User: The target is a plasmid stabilization protein from Burkholderiales: MSFSLKVSPAVKQELEQAYNWYAERSDKAAQAFRDEVLAAFDLVAQHPDRFPLWDDLVRRCVLKHYPYSVYYSIDERVVNILAVGHNRRCAGYWKP
The starting minibinder is: MSSSREEILEAVERLAEAIREILPRLSPEDRRRFLERAREGSRGVIAAIEASLGRRGREELSFPFFLLDFAVDTMFARLFREVRR
How does it sit?

Reply: The structures and binding outcomes here are all computational estimates, not measurements. The binder leans mainly on its third helix, where F63, F66, L67 and F70 cover a hydrophobic patch formed by the target's L5, V7, L15, L38 and F41. Along that helix, D69 and D73 pair with target K12, T74 meets Y19, and R81 pairs with D27. From the first helix, R5 and L9 reach target L38.

User: Binder F66 rests against target V7, K12, L15 and F41. What does F66→Y do?

Reply: It is predicted to impair binding severely, and no reliable pose emerges. The added hydroxyl may be costly to bury among mostly nonpolar neighbors.

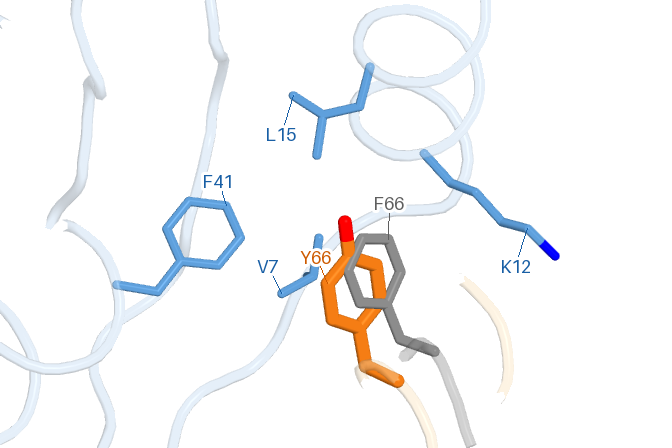
F66→Y with the old side chain in gray, the new one in orange, and target V7, K12, L15 and F41 in blue. In every panel, a dashed line is a polar contact in that particular model; a bond that most other predictions lack is treated as absent in the text.

User: What about F66→Y with R81→S, replacing the arginine that pairs with target D27?

Reply: Computed binding drops sharply, again without a dependable pose. F66→Y does that alone, so the serine's effect cannot be read.

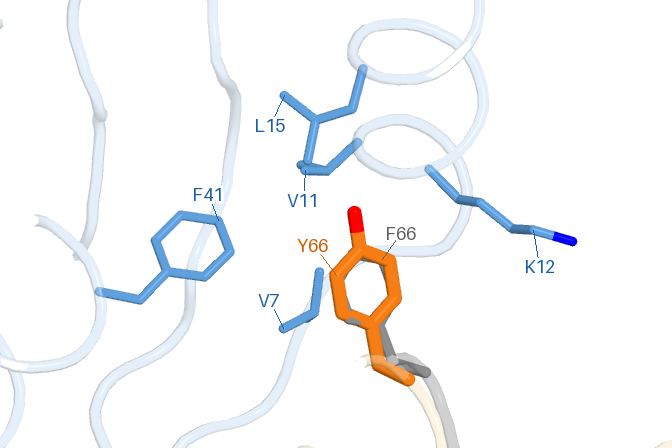
F66→Y beside target V7, V11, K12, L15 and F41.

User: Binder R5 touches target L38 and forms a salt bridge with D42, while A51 has no regular contact. What about R5→F with A51→R?

Reply: Predicted binding is about the same. F5 lies against D42 without the charge pairing, binder M1 picks up L38, and R51 stays off the target. The salt bridge seems dispensable here, and the starting design remains the current lead.

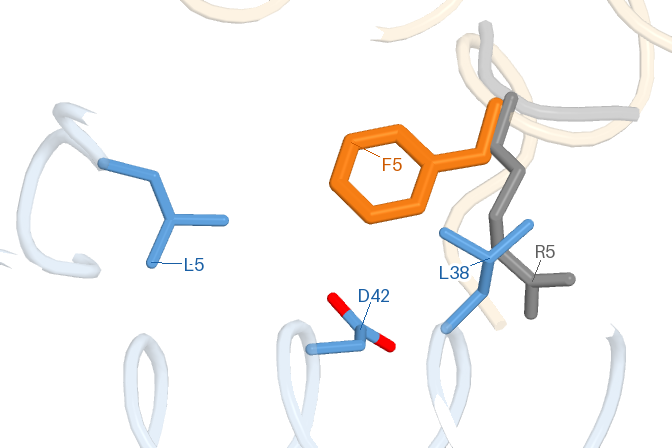
R5→F near target L5, L38 and D42.

User: And F66→Y in the hydrophobic patch, with R81→H opposite target D27?

Reply: This mutant underperforms badly in silico and cannot be placed with confidence. The tyrosine is the likely cause, masking whatever histidine does.

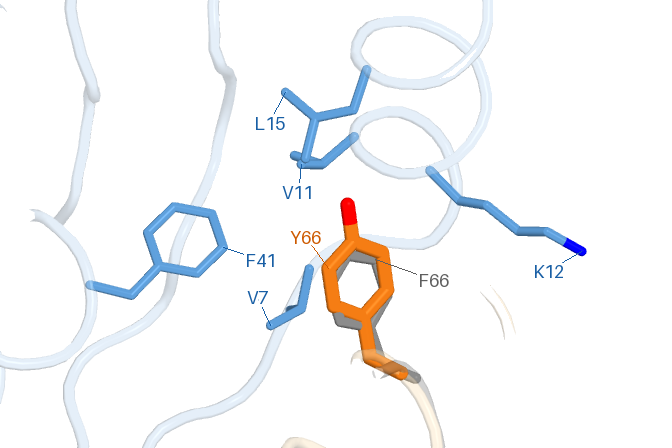
F66→Y in the double mutant, with target V7, V11, K12, L15 and F41.

User: Binder F63 sits on target L5, V7 and F41. How does F63→Y fare?

Reply: It is predicted to improve binding and becomes the current lead. Y63 keeps those partners, while farther along the helix T74 gains a hydrogen bond to target R34 and R81 settles against A23. This spot may be exposed enough to accommodate a hydroxyl, though the ring's own contacts don't explain the gain.

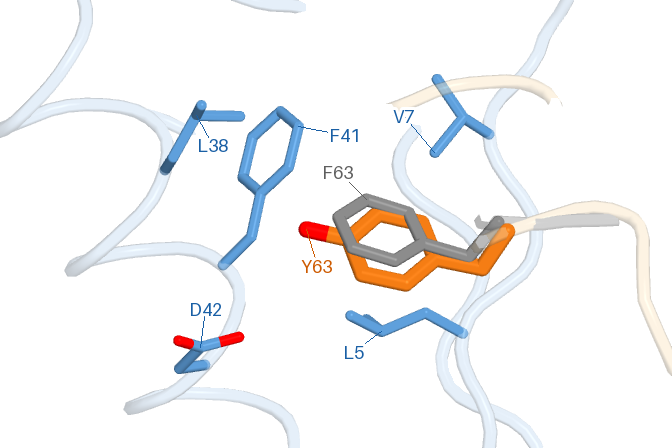
F63→Y among target L5, V7, L38, F41 and D42.

User: Binder F66 now touches target V7, K12 and F41, and D69 forms a salt bridge with K12. What about F66→W with D69→S?

Reply: The pair is expected to enhance affinity, and both mutations enter the current lead. W66 also reaches L15, while S69 only grazes K12. Binder F70 gains contact with K12, and R81 hydrogen-bonds to target N20. The larger indole plausibly fills the patch better, but neither mutation can take the credit alone.

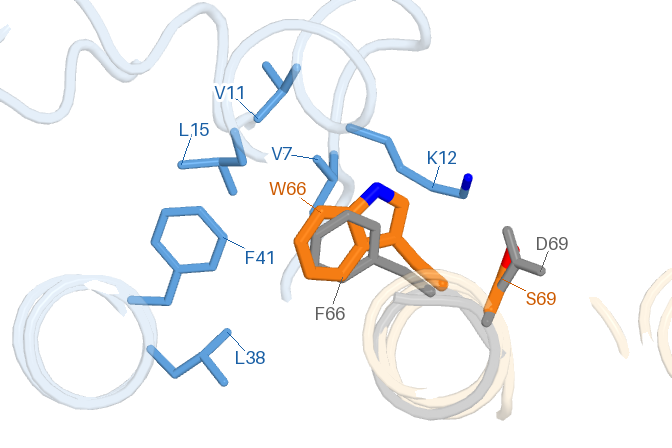
F66→W and D69→S with target V7, V11, K12, L15, L38 and F41.

User: With W66 covering target V7, K12, L15 and F41, what does W66→Y do?

Reply: Computed binding goes down. Y66 loses F41. Despite some new contacts elsewhere, binder F70 leaves target K12 and E16, and the salt bridge from D73 to K12 disappears. A smaller ring with a polar tip seems a poorer fit than tryptophan.

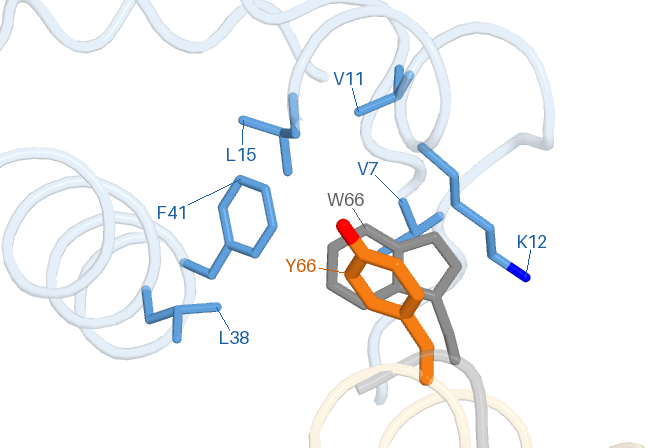
W66→Y against target V7, V11, K12, L15, L38 and F41.

User: What about reverting Y63→F, at the contact with target L5, V7 and F41?

Reply: That is computed to be unfavorable. F63 has no consistent contact with the target in this mutant. The hydroxyl may help seat this end of the helix, although phenylalanine does make contact in the starting design.

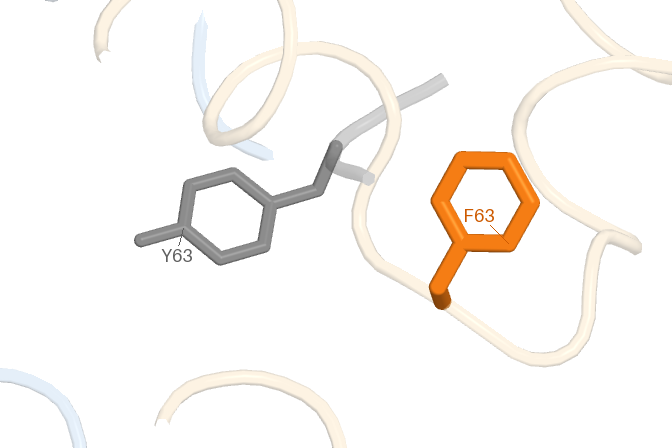
Y63→F with the old binder overlaid on the new pose and no target residue near enough to draw.

User: Binder A71 just brushes target R34. Does A71→V matter?

Reply: It is computed to be neutral, so the current lead stands. V71 skims R34 and L38, and small gains elsewhere come with the loss of R81's hydrogen bond to target N20. The valine probably buries too little to count.

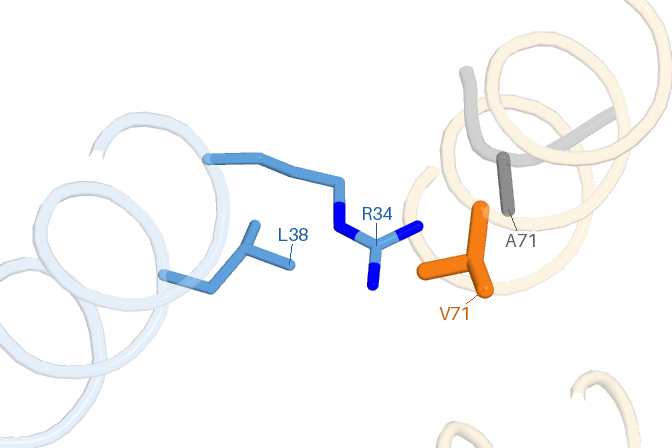
A71→V near target R34 and L38.

User: And A77→S, where the alanine lightly touches target N20?

Reply: Predicted binding holds level. S77 only grazes Y19 and N20, and binder R81 again loses its bond to N20. Either small residue seems acceptable at this edge.

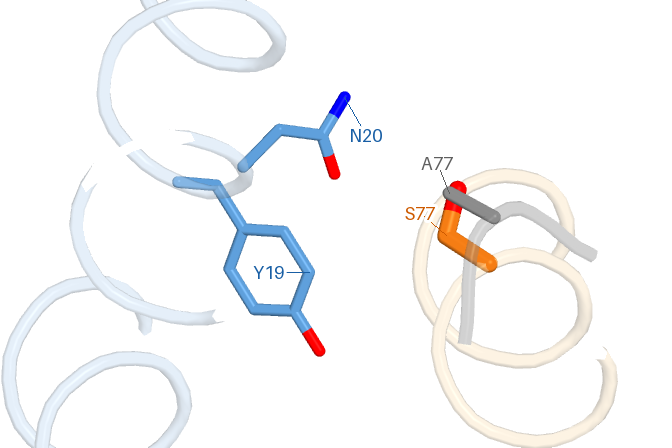
A77→S next to target Y19 and N20.

User: Binder M1 has no lasting target contact in the current lead. What does M1→V do?

Reply: It performs about equally in silico. V1 also stays clear of the target, which probably explains the indifference.

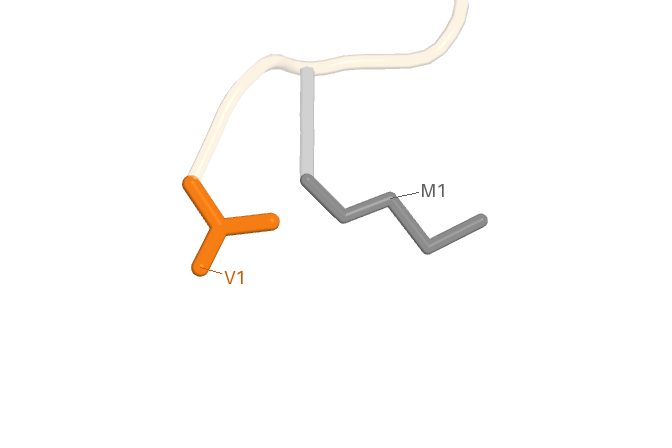
M1→V, with no target residue close enough to show.

User: Binder S2 and S3 also lack regular contacts. What about S2→R with S3→E?

Reply: Expected affinity is essentially unchanged. R2 comes just within reach of target D42, and E3 engages nothing. These charges seem too peripheral to contribute.

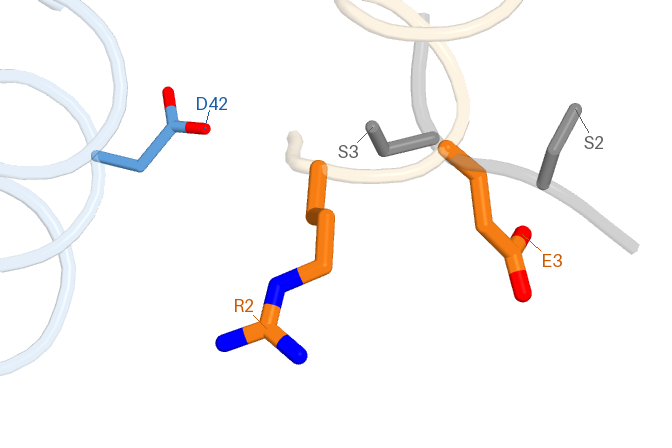
S2→R and S3→E near target D42, with the old binder overlaid on the new pose.

User: Binder S69 makes glancing contact with target K12. How about S69→H?

Reply: Computed binding stays much the same, and S69 is retained. Histidine touches K12 just as lightly, suggesting that its extra bulk goes unused.

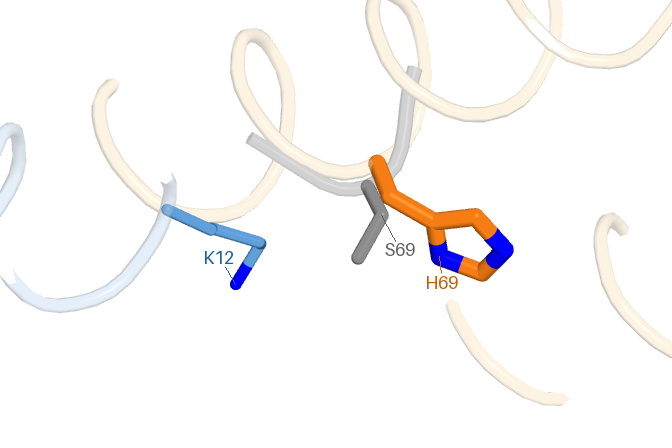
S69→H beside target K12.

User: Binder F70 lies against target K12, L15, E16 and R34. What happens with F70→P?

Reply: It is expected to reduce affinity greatly, and no trustworthy pose is found. Proline removes a central aromatic ring and lacks the backbone NH that a helix needs, so both packing and helix shape probably suffer.

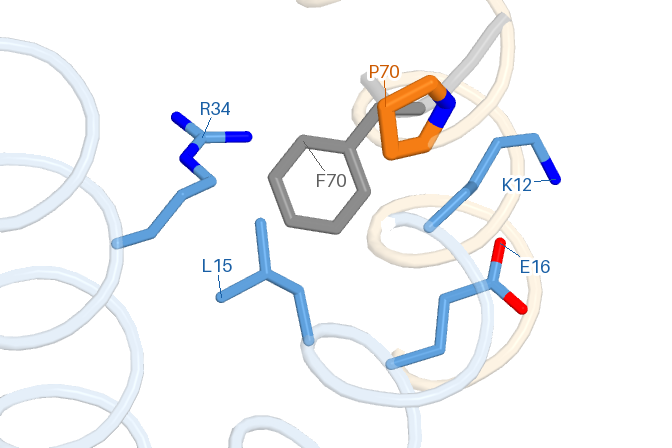
F70→P overlaid on the earlier design's pose, with target K12, L15, E16 and R34.

User: Binder Y63 touches target L5, V7 and F41, and W66 touches V7, K12, L15 and F41. What about Y63→F with W66→F?

Reply: This mutant underperforms in silico. Both phenylalanines keep those partners and S69 gains a hydrogen bond to target K12, but F70 loses K12 and R81 loses N20. Y63→F is unfavorable by itself, so the share due to W66→F is unclear.

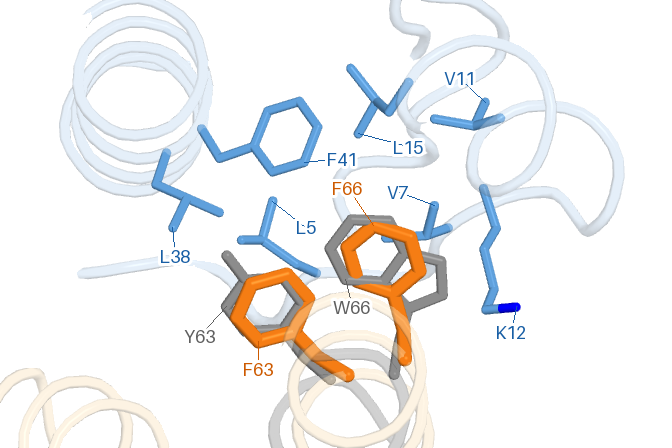
Y63→F and W66→F with target L5, V7, V11, K12, L15, L38 and F41.

User: Binder R81 hydrogen-bonds to target N20, rests on A23 and pairs with D27. What does R81→A do?

Reply: Predicted binding hardly moves, and R81 stays in the current lead. A81 gives up all those contacts, while binder R5 picks up target A39. Exposed polar interactions may add little because water competes for them.

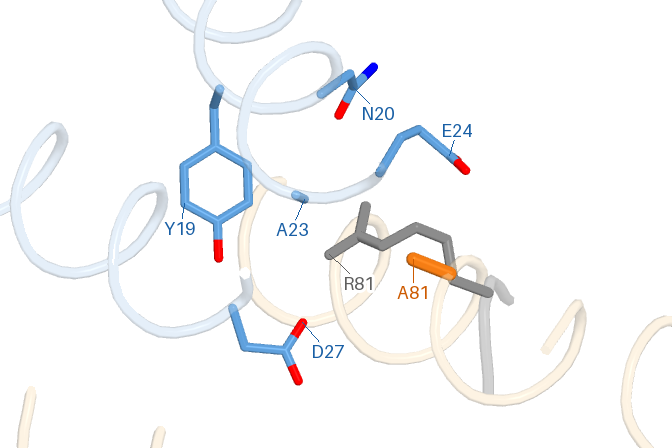
R81→A opposite target Y19, N20, A23, E24 and D27.

User: Binder T74 sits against target Y19. What about T74→L?

Reply: Computed binding goes up, making this the current lead. L74 keeps Y19 and adds E16 and R34. Binder F70 lets go of E16, but R5 gains target A39, L9 gains R34, and S69 hydrogen-bonds to K12. Leucine probably covers more of the tyrosine ring and the nonpolar stems of its charged neighbors, and it suits a helix better than threonine.

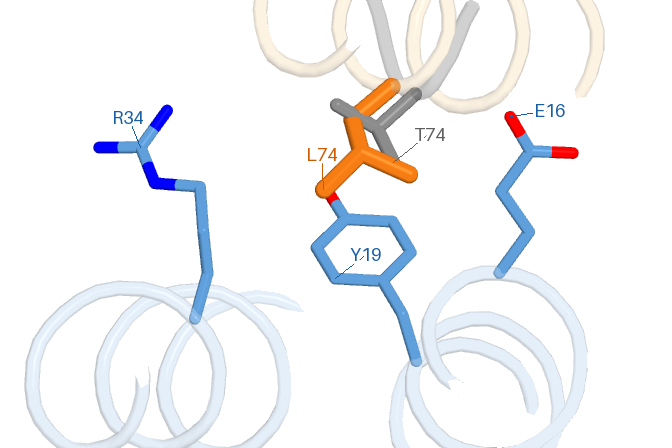
T74→L among target E16, Y19 and R34.

User: Which design comes out best overall?

Reply: The one carrying F63→Y, F66→W, D69→S and T74→L. It has a confidently modelled interface and far outperforms the start in silico.
Its sequence is: MSSSREEILEAVERLAEAIREILPRLSPEDRRRFLERAREGSRGVIAAIEASLGRRGREELSYPFWLLSFAVDLMFARLFREVRR

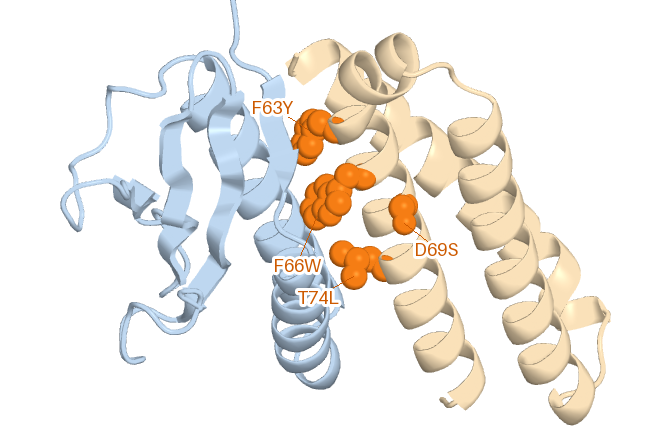
The final complex, with the target in pale blue, the binder in pale orange and the mutated side chains as orange spheres.

User: So what does this target want from a binder?

Reply: The predictions favor an unbroken helix presenting large, mostly nonpolar side chains. That means tyrosine at binder position 63 over target L5, V7 and F41, tryptophan at 66 over V7, K12, L15 and F41, phenylalanine at 70 against K12, L15 and L38, and leucine at 74 between E16, Y19 and R34. Binder L9 and L67 also cover target L38, and D73 pairs with K12, though none of these is varied.

The rim is more forgiving. Serine or histidine serves at binder position 69, the charges at 5 and 81 appear optional, and the substitutions at 1 to 3, 51, 71 and 77 make little difference. The predictions argue against tyrosine at 66, proline at 70 and a return to phenylalanine at 63.